Biochemist: The target is HypA, a hydrogenase nickel incorporation protein from Nitrosocosmicus: MTKMIKLKVIPLPAEGSRTLFSTHDKDALVKGIENETYLCGNCEFVLAENVIPNTYTSIVFECPECKSYNEITS

The starting design is a 71-residue minibinder: GLKELRDLRFSQALARATKNLRKFFKEKEGELSRREKIRRIRRTLRRLKRRYGIKRKFEVRVRGNTPIIIQ

Modelled complex:
């Protein structure tokens, strides 16, 4: 069963501290086969589907709908 | 499916590889041009796409030492 997790909305991260993932399109950035799905904390756009927990802690997702920056707080 | 497993493994590898690139860029502070940083990110991305069978295109940018990967 997939667990839905709202990510933490943050300001633009300090230069060099994170890697930014973004998309031009309205599809999730990652679609996998595991049991966590990450939602934008501001607008609940699905940023990553069915991913492995704790793999993306160095990654910041830019939401294509609202442009919020989102981080994983595990 | 097999496609989703490959996408998942690819994104994991990309997250780790870009973390390593950020460390490398910081170690070489002042020695690498923006163009050279982009070339290294693109080379890494191309290698990972080939390894995991990923066909979609990505735009690569960099802000200082921050890799930016755009699908």
């Amino acid at each position: 069963m997939t667990k839905m997790i709202k990510l933490k909305v943050i300001p633009l991260p300090a230069e060099g501290s994170r890697t930014l993932f973004s998309t031009h399109d309205k599809d999730a950035l990652v679609k996998g086969i595991e049991n966590e799905t990450y939602l934008c904390g501001n607008c609940e756009f699905v940023l990553a589907e069915n991913v492995i927990p704790n793999t993306y802690t160095s990654i910041v997702f830019e939401c294509p709908e609202c442009k919020s920056y989102n981080e994983i707080t595990s | 499916g097999l496609k989703e497993l490959r996408d998942l493994r690819f994104s994991q590898a990309l997250a780790r590889a870009t973390k390593n690139l950020r460390k490398f860029f910081k170690e070489k502070e002042g020695e690498l041009s923006r163009r050279e940083k982009i070339r290294r990110i693109r080379r890494t991305l191309r290698r990972l796409k080939r390894r995991y069978g990923i066909k979609r295109k990505f735009e690569v940018r960099v802000r200082g030492n921050t890799p930016i990967i755009i699908q």

Where does it sit?

Structural biologist: Its second strand pairs with the target strand running from Thr19 to Thr23, while its first helix lies across the target's Phe21, Val30, Tyr56 and nearby loops. All structures and outcomes here are computed, not measured by experiment.

Biochemist: Each step alters the running best binder, initially the starting design. Is Leu5 to Glu tolerated without loss of predicted affinity?

Structural biologist: Yes, with predicted affinity about unchanged. Both side chains rest against the target's Ile33, so this helix position doesn't seem to need a hydrophobic tip. Only improvements are carried forward, so Leu5 stays.

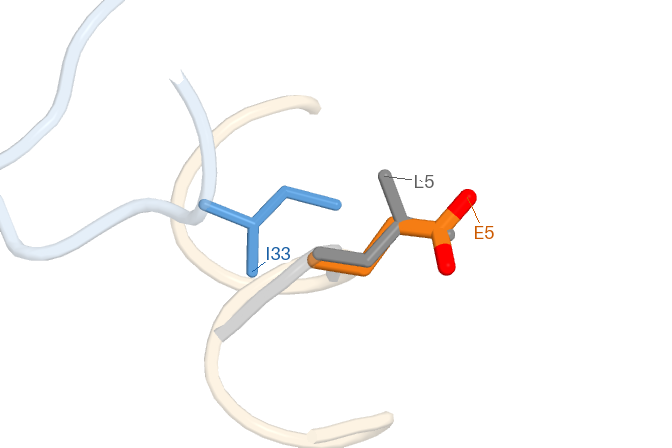
Leu5 to Glu beside target Ile33, with the old side chain gray, the new one orange and the target blue. Throughout, dashed lines are the polar contacts of just the one model drawn; only those that persist from model to model count as bonds in the text.

Biochemist: Is the Arg22 to Tyr variant expected to hold onto the target as well as before?

Structural biologist: No, it is predicted to hold on far less well. From the helix, arginine lies against target Ser17 and Arg18 and hydrogen-bonds to Thr19 and the Ser17 backbone. The variant has no reliable placement; tyrosine probably cannot reproduce arginine's spread of hydrogen-bond donors.

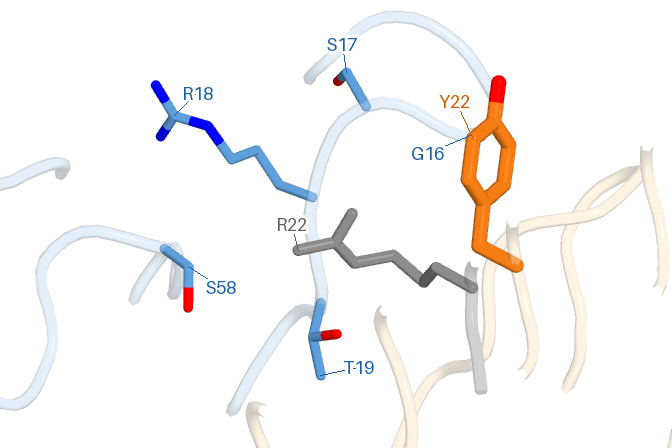
Arg22 to Tyr, with target Ser17, Arg18 and Thr19.

Biochemist: True or false: the Thr18 to Arg variant is predicted to bind less tightly than the running best.

Structural biologist: True, by a wide margin. Threonine, on the helix, touches and hydrogen-bonds to target Thr19. With arginine, no trustworthy complex emerges, perhaps because so long a side chain has no room.

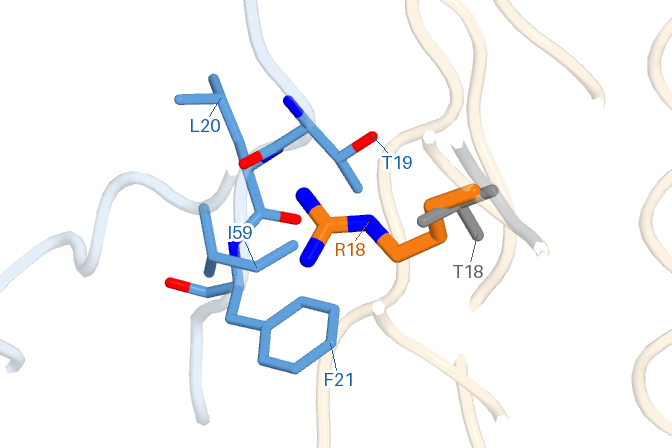
Thr18 to Arg, overlaid on the earlier pose, with target Thr19, Phe21 and Ile59.

Biochemist: Is Leu8 to Arg tolerated?

Structural biologist: Yes, modelled affinity is about the same. This helix leucine contacts target Gly32, Glu34, Val51 and Ile52. Arginine keeps the Ile52 contact and forms a salt bridge with Glu34, which may offset the lost packing. Leu8 stays.

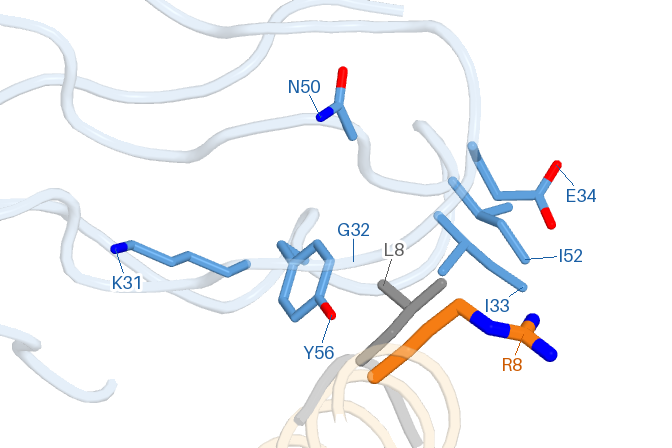
Leu8 to Arg, with target Gly32, Glu34 and Ile52.

Biochemist: Does the Asn65 to His variant still hold on as well in the prediction?

Structural biologist: No, far less well. This loop residue hydrogen-bonds through its backbone to target Glu15, and the variant cannot be placed with confidence. Histidine has the same backbone atoms, so that contact doesn't explain the loss.

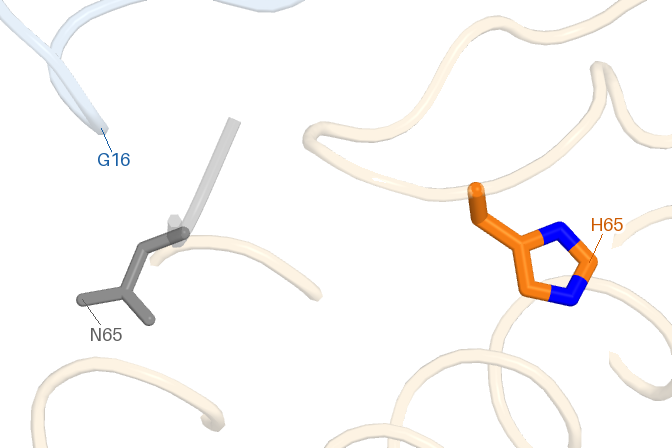
Asn65 to His, overlaid on the earlier pose, near target Gly16.

Biochemist: True or false: Thr18 to Trp weakens predicted binding.

Structural biologist: True, greatly. Threonine's fit against target Thr19 gives way to an uncertain arrangement of the two proteins. Tryptophan and arginine differ chemically but are both large, which suggests a size limit.

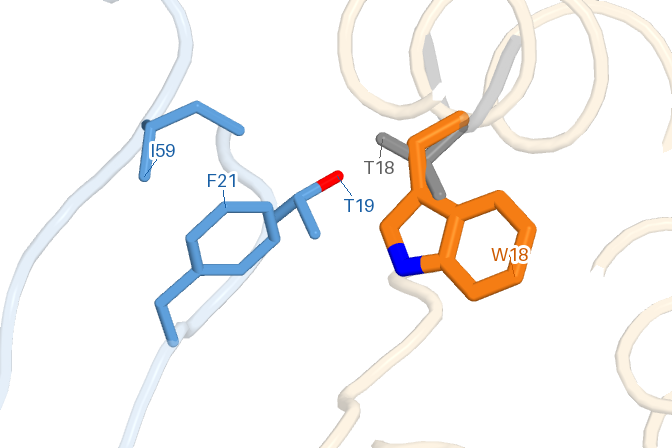
Thr18 to Trp, overlaid on the earlier pose, with target Thr19, Phe21 and Ile59.

Biochemist: Is Leu8 to Trp tolerated without loss of computed affinity?

Structural biologist: Yes, it comes out about level, so the running best stands. Tryptophan keeps leucine's contacts with target Gly32 and Ile52 and adds Ile33, but gives up Glu34 and Val51. The binder's Glu4 also loses target Gly32. The bigger ring appears merely to trade contacts.

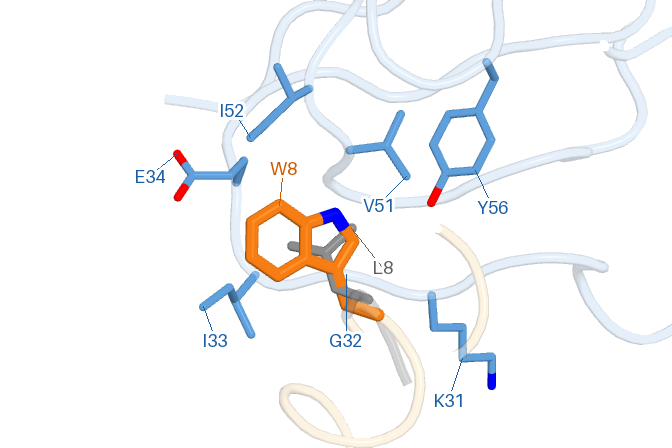
Leu8 to Trp, with target Gly32, Ile33 and Ile52.

Biochemist: Is the Pro67 to Trp variant expected to hold on as well as before?

Structural biologist: No, its predicted hold is much weaker. Proline, in the second strand, sits against target Thr19 and pairs backbone to backbone with Leu20. The variant finds no convincing position, possibly because the bulky ring disrupts that pairing.

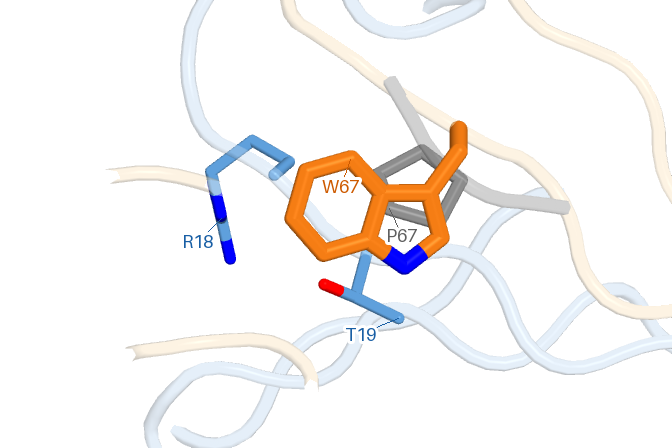
Pro67 to Trp, with target Arg18 and Thr19.

Biochemist: True or false: the Leu8 to Tyr variant is modelled to bind less tightly than the running best.

Structural biologist: False; it is predicted to bind far more tightly and becomes the running best. Tyrosine keeps leucine's contacts with target Gly32, Glu34 and Val51, adds Val30, Lys31, Ile33 and Tyr56, and swaps packing against Ile52 for a hydrogen bond to its backbone. Elsewhere, binder Ala15 gains target Tyr56, while binder Glu4 and Ser11 stop packing against target Gly32 and Tyr56, respectively. A flat ring tipped with a hydroxyl probably suits this site by combining broad packing with a backbone hydrogen bond, which leucine, arginine and tryptophan don't achieve.

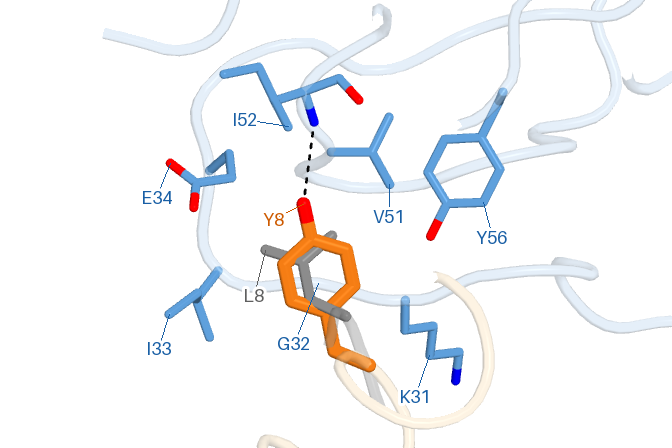
Leu8 to Tyr, with target Lys31 through Glu34, Val51, Ile52 and Tyr56.

Biochemist: With Tyr8 in the binder, is Glu59 to Arg tolerated?

Structural biologist: No, much predicted affinity is lost. Glutamate, in the first strand, hydrogen-bonds to target His24, whereas arginine finds no lasting partner. Binder Tyr8 and Ser11 also lose their hydrogen bonds to the target, so the disturbance seems to spread.

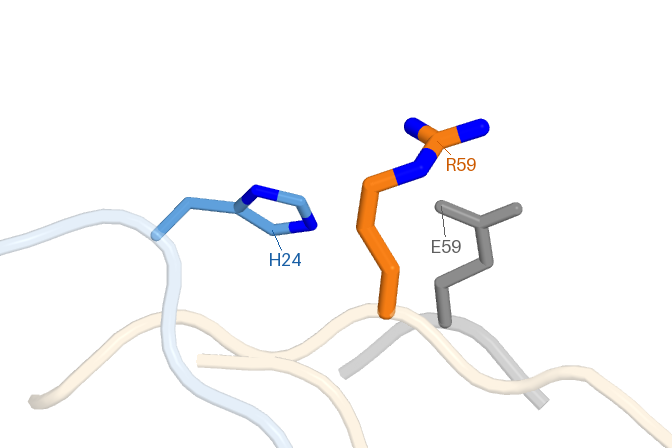
Glu59 to Arg, with target His24.

Biochemist: Does the Ala15 to Lys variant keep its predicted hold?

Structural biologist: No, it falls sharply. Alanine's methyl points from the helix toward target Tyr56 and Ile59. Lysine leaves the complex ill-defined, plausibly because a long, charged chain fits poorly in that close, nonpolar space.

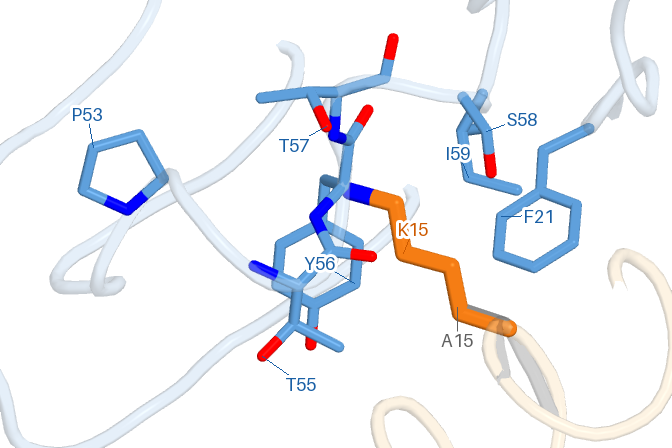
Ala15 to Lys, overlaid on the earlier pose, with target Phe21, Tyr56 and Ile59.

Biochemist: True or false: Ile69 to Asn loosens modelled binding.

Structural biologist: True, severely. This strand residue makes backbone hydrogen bonds with target Leu20 and Ser22 and leans on Phe21. No dependable structure of the complex results with asparagine, whose polar amide is probably a poor partner for that ring.

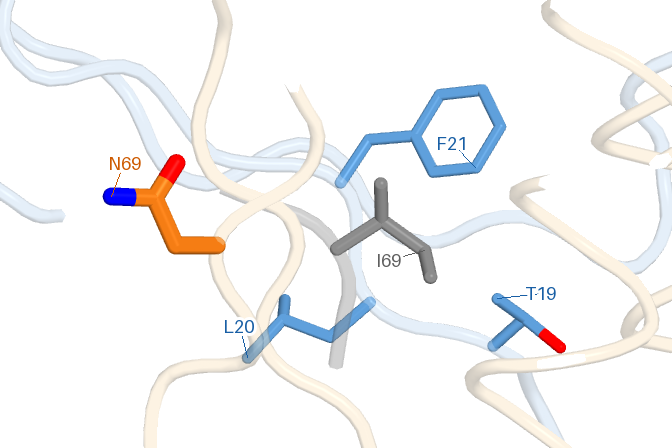
Ile69 to Asn, overlaid on the earlier pose, with target Thr19, Leu20 and Phe21.

Biochemist: Is the replacement of Glu59 to Ala tolerated?

Structural biologist: No, computed affinity drops steeply. Alanine makes no persistent contact, the bond to target His24 disappears, and binder Ser11 again loses its bond to target Tyr56. Since both replacements fail, losing the carboxylate looks like the shared cause.

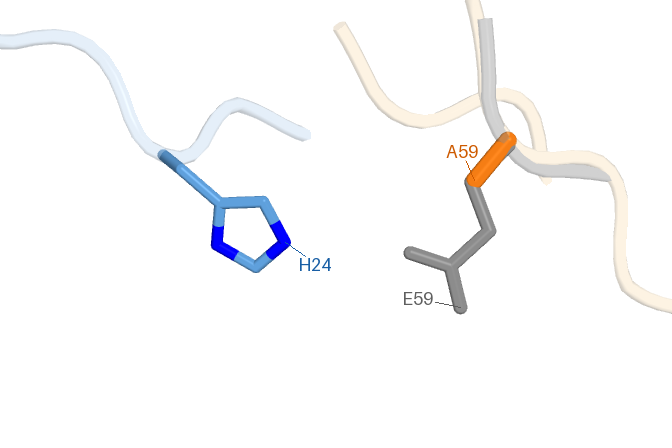
Glu59 to Ala, with target His24.

Biochemist: Is the Ala15 to Met variant predicted to hold on as well as before?

Structural biologist: No, far less well. Methionine still touches target Tyr56 and Ile59, but despite some new contacts elsewhere, binder Leu5 and Tyr8 lose target Ile33, and Tyr8 loses target Gly32 too. Taken with lysine, this suggests that extra bulk displaces the helix, even without a charge.

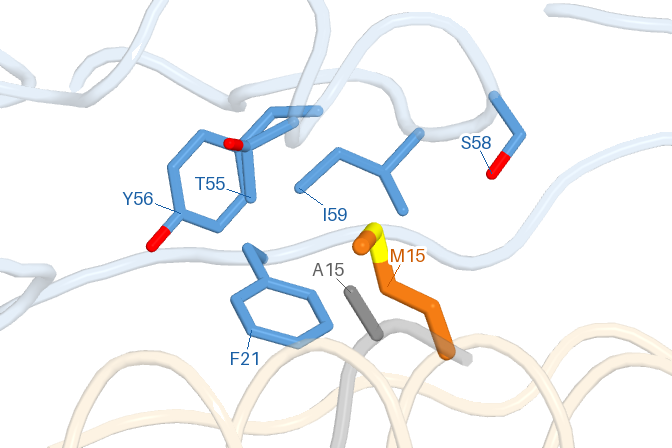
Ala15 to Met, with target Phe21, Tyr56 and Ile59.

Biochemist: True or false: the Gln12 to Val variant is expected to bind less tightly.

Structural biologist: True, much less tightly in the prediction. Both residues touch target Thr55, and the small shifts elsewhere don't clearly explain the result. Valine's branched side chain is less favorable in a helix, which may contribute.

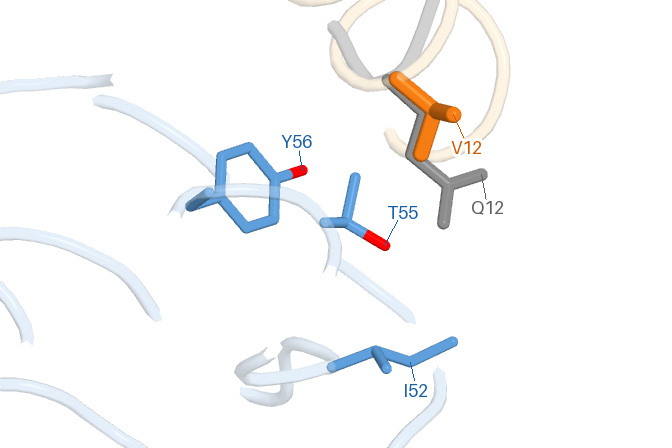
Gln12 to Val, with target Ile52, Thr55 and Tyr56.

Biochemist: Is Arg22 to Lys tolerated without loss of predicted affinity?

Structural biologist: No, the loss is large. In the running best, arginine hydrogen-bonds to target Thr19 and the backbones of Gly16 and Ser17. Lysine keeps the charge but, like tyrosine, yields no reliable placement, so the guanidinium group itself seems to matter.

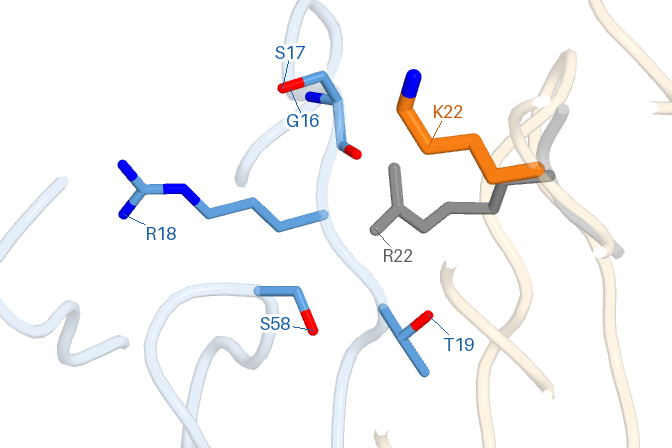
Arg22 to Lys, with target Gly16, Ser17, Arg18 and Thr19.

Biochemist: Does the Leu14 to Phe variant hold on as well in the model?

Structural biologist: No, its predicted hold is far weaker. Leucine reaches from the helix to target Phe21, and with phenylalanine the binder's position becomes uncertain. A larger, rigid ring may not fit, hydrophobic though it is.

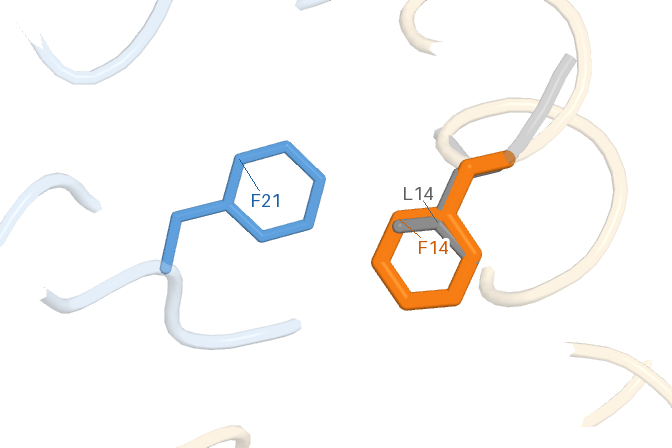
Leu14 to Phe, overlaid on the earlier pose, with target Phe21.

Biochemist: True or false: the Thr18 to Ser variant is predicted to bind less tightly than the running best.

Structural biologist: False; predicted binding is tighter, and Ser18 joins Tyr8 in the running best. Serine touches and hydrogen-bonds to target Thr19 just as threonine does, so the contacts don't explain the gain. Shedding a methyl may ease crowding, consistent with the losses for arginine and tryptophan.

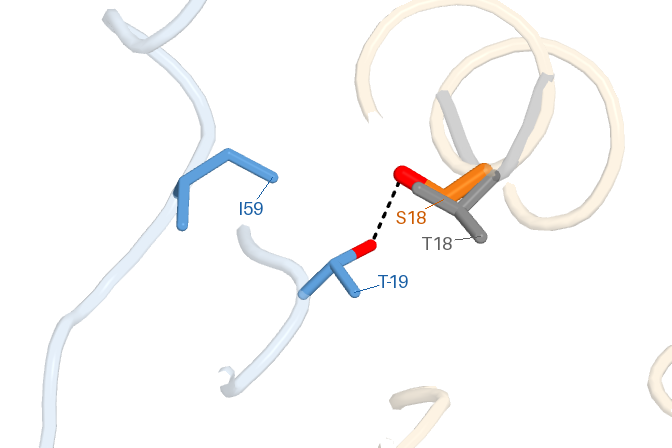
Thr18 to Ser, with target Thr19 and Ile59.

Biochemist: Is Ser11 to Phe tolerated?

Structural biologist: No, modelled affinity falls a long way. This helix serine touches target Val30 and hydrogen-bonds to Tyr56. Phenylalanine keeps Val30 and reaches target Phe21, but forfeits the hydrogen bond. It may also crowd binder Tyr8, which loses target Val30, Lys31 and Ile33.

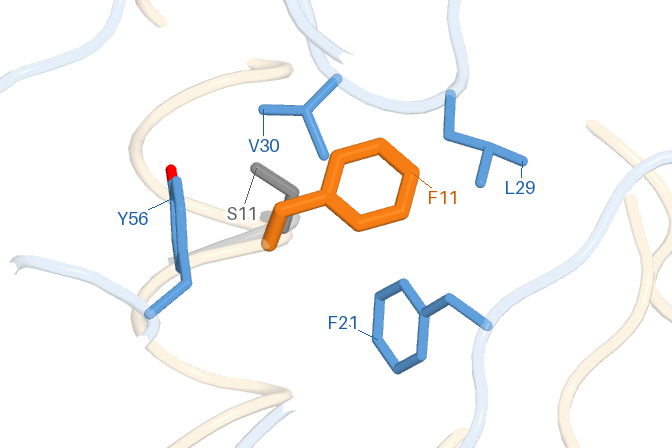
Ser11 to Phe, with target Phe21, Val30 and Tyr56.

Biochemist: Which design is best overall?

Structural biologist: The one carrying Leu8 to Tyr and Thr18 to Ser. It has a confidently modelled interface and is predicted to bind far better than the start. Its sequence is: GLKELRDYRFSQALARASKNLRKFFKEKEGELSRREKIRRIRRTLRRLKRRYGIKRKFEVRVRGNTPIIIQ

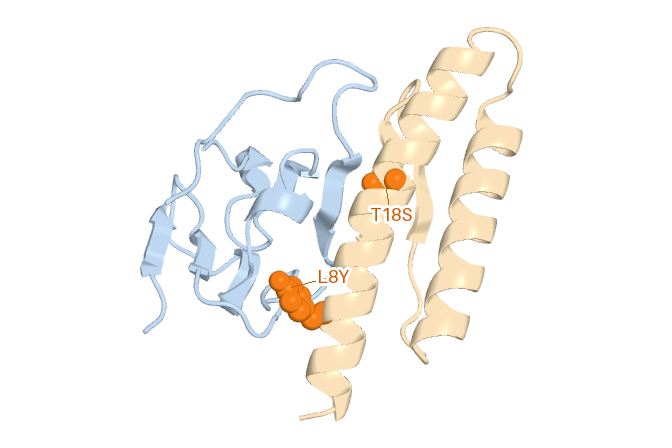
The final complex, with the target pale blue, the binder pale orange and the changed side chains, Tyr8 and Ser18, as orange spheres.

Biochemist: So what does this target want from a binder?

Structural biologist: The predictions favor tyrosine at binder position 8, lying along target Val30 through Glu34 and hydrogen-bonding to the Ile52 backbone. Further along the helix they favor small residues: Ser11 and Ser18 offer hydroxyls to target Tyr56 and Thr19, and Ala15 fits against target Tyr56 and Ile59. The binder's Leu14 and Ile69 supply aliphatic cover for target Phe21, next to the paired strands. Polar anchors are favored too, with binder Arg22 reaching the target's loop backbone and binder Glu59 reaching target His24.

The predictions argue against bulk at binder positions 11, 14, 15, 18 and 67, a polar side chain at 69, and giving up either anchor, even by exchanging arginine for lysine. They also favor keeping the binder's Gln12 and Asn65, though the reasons are less clear.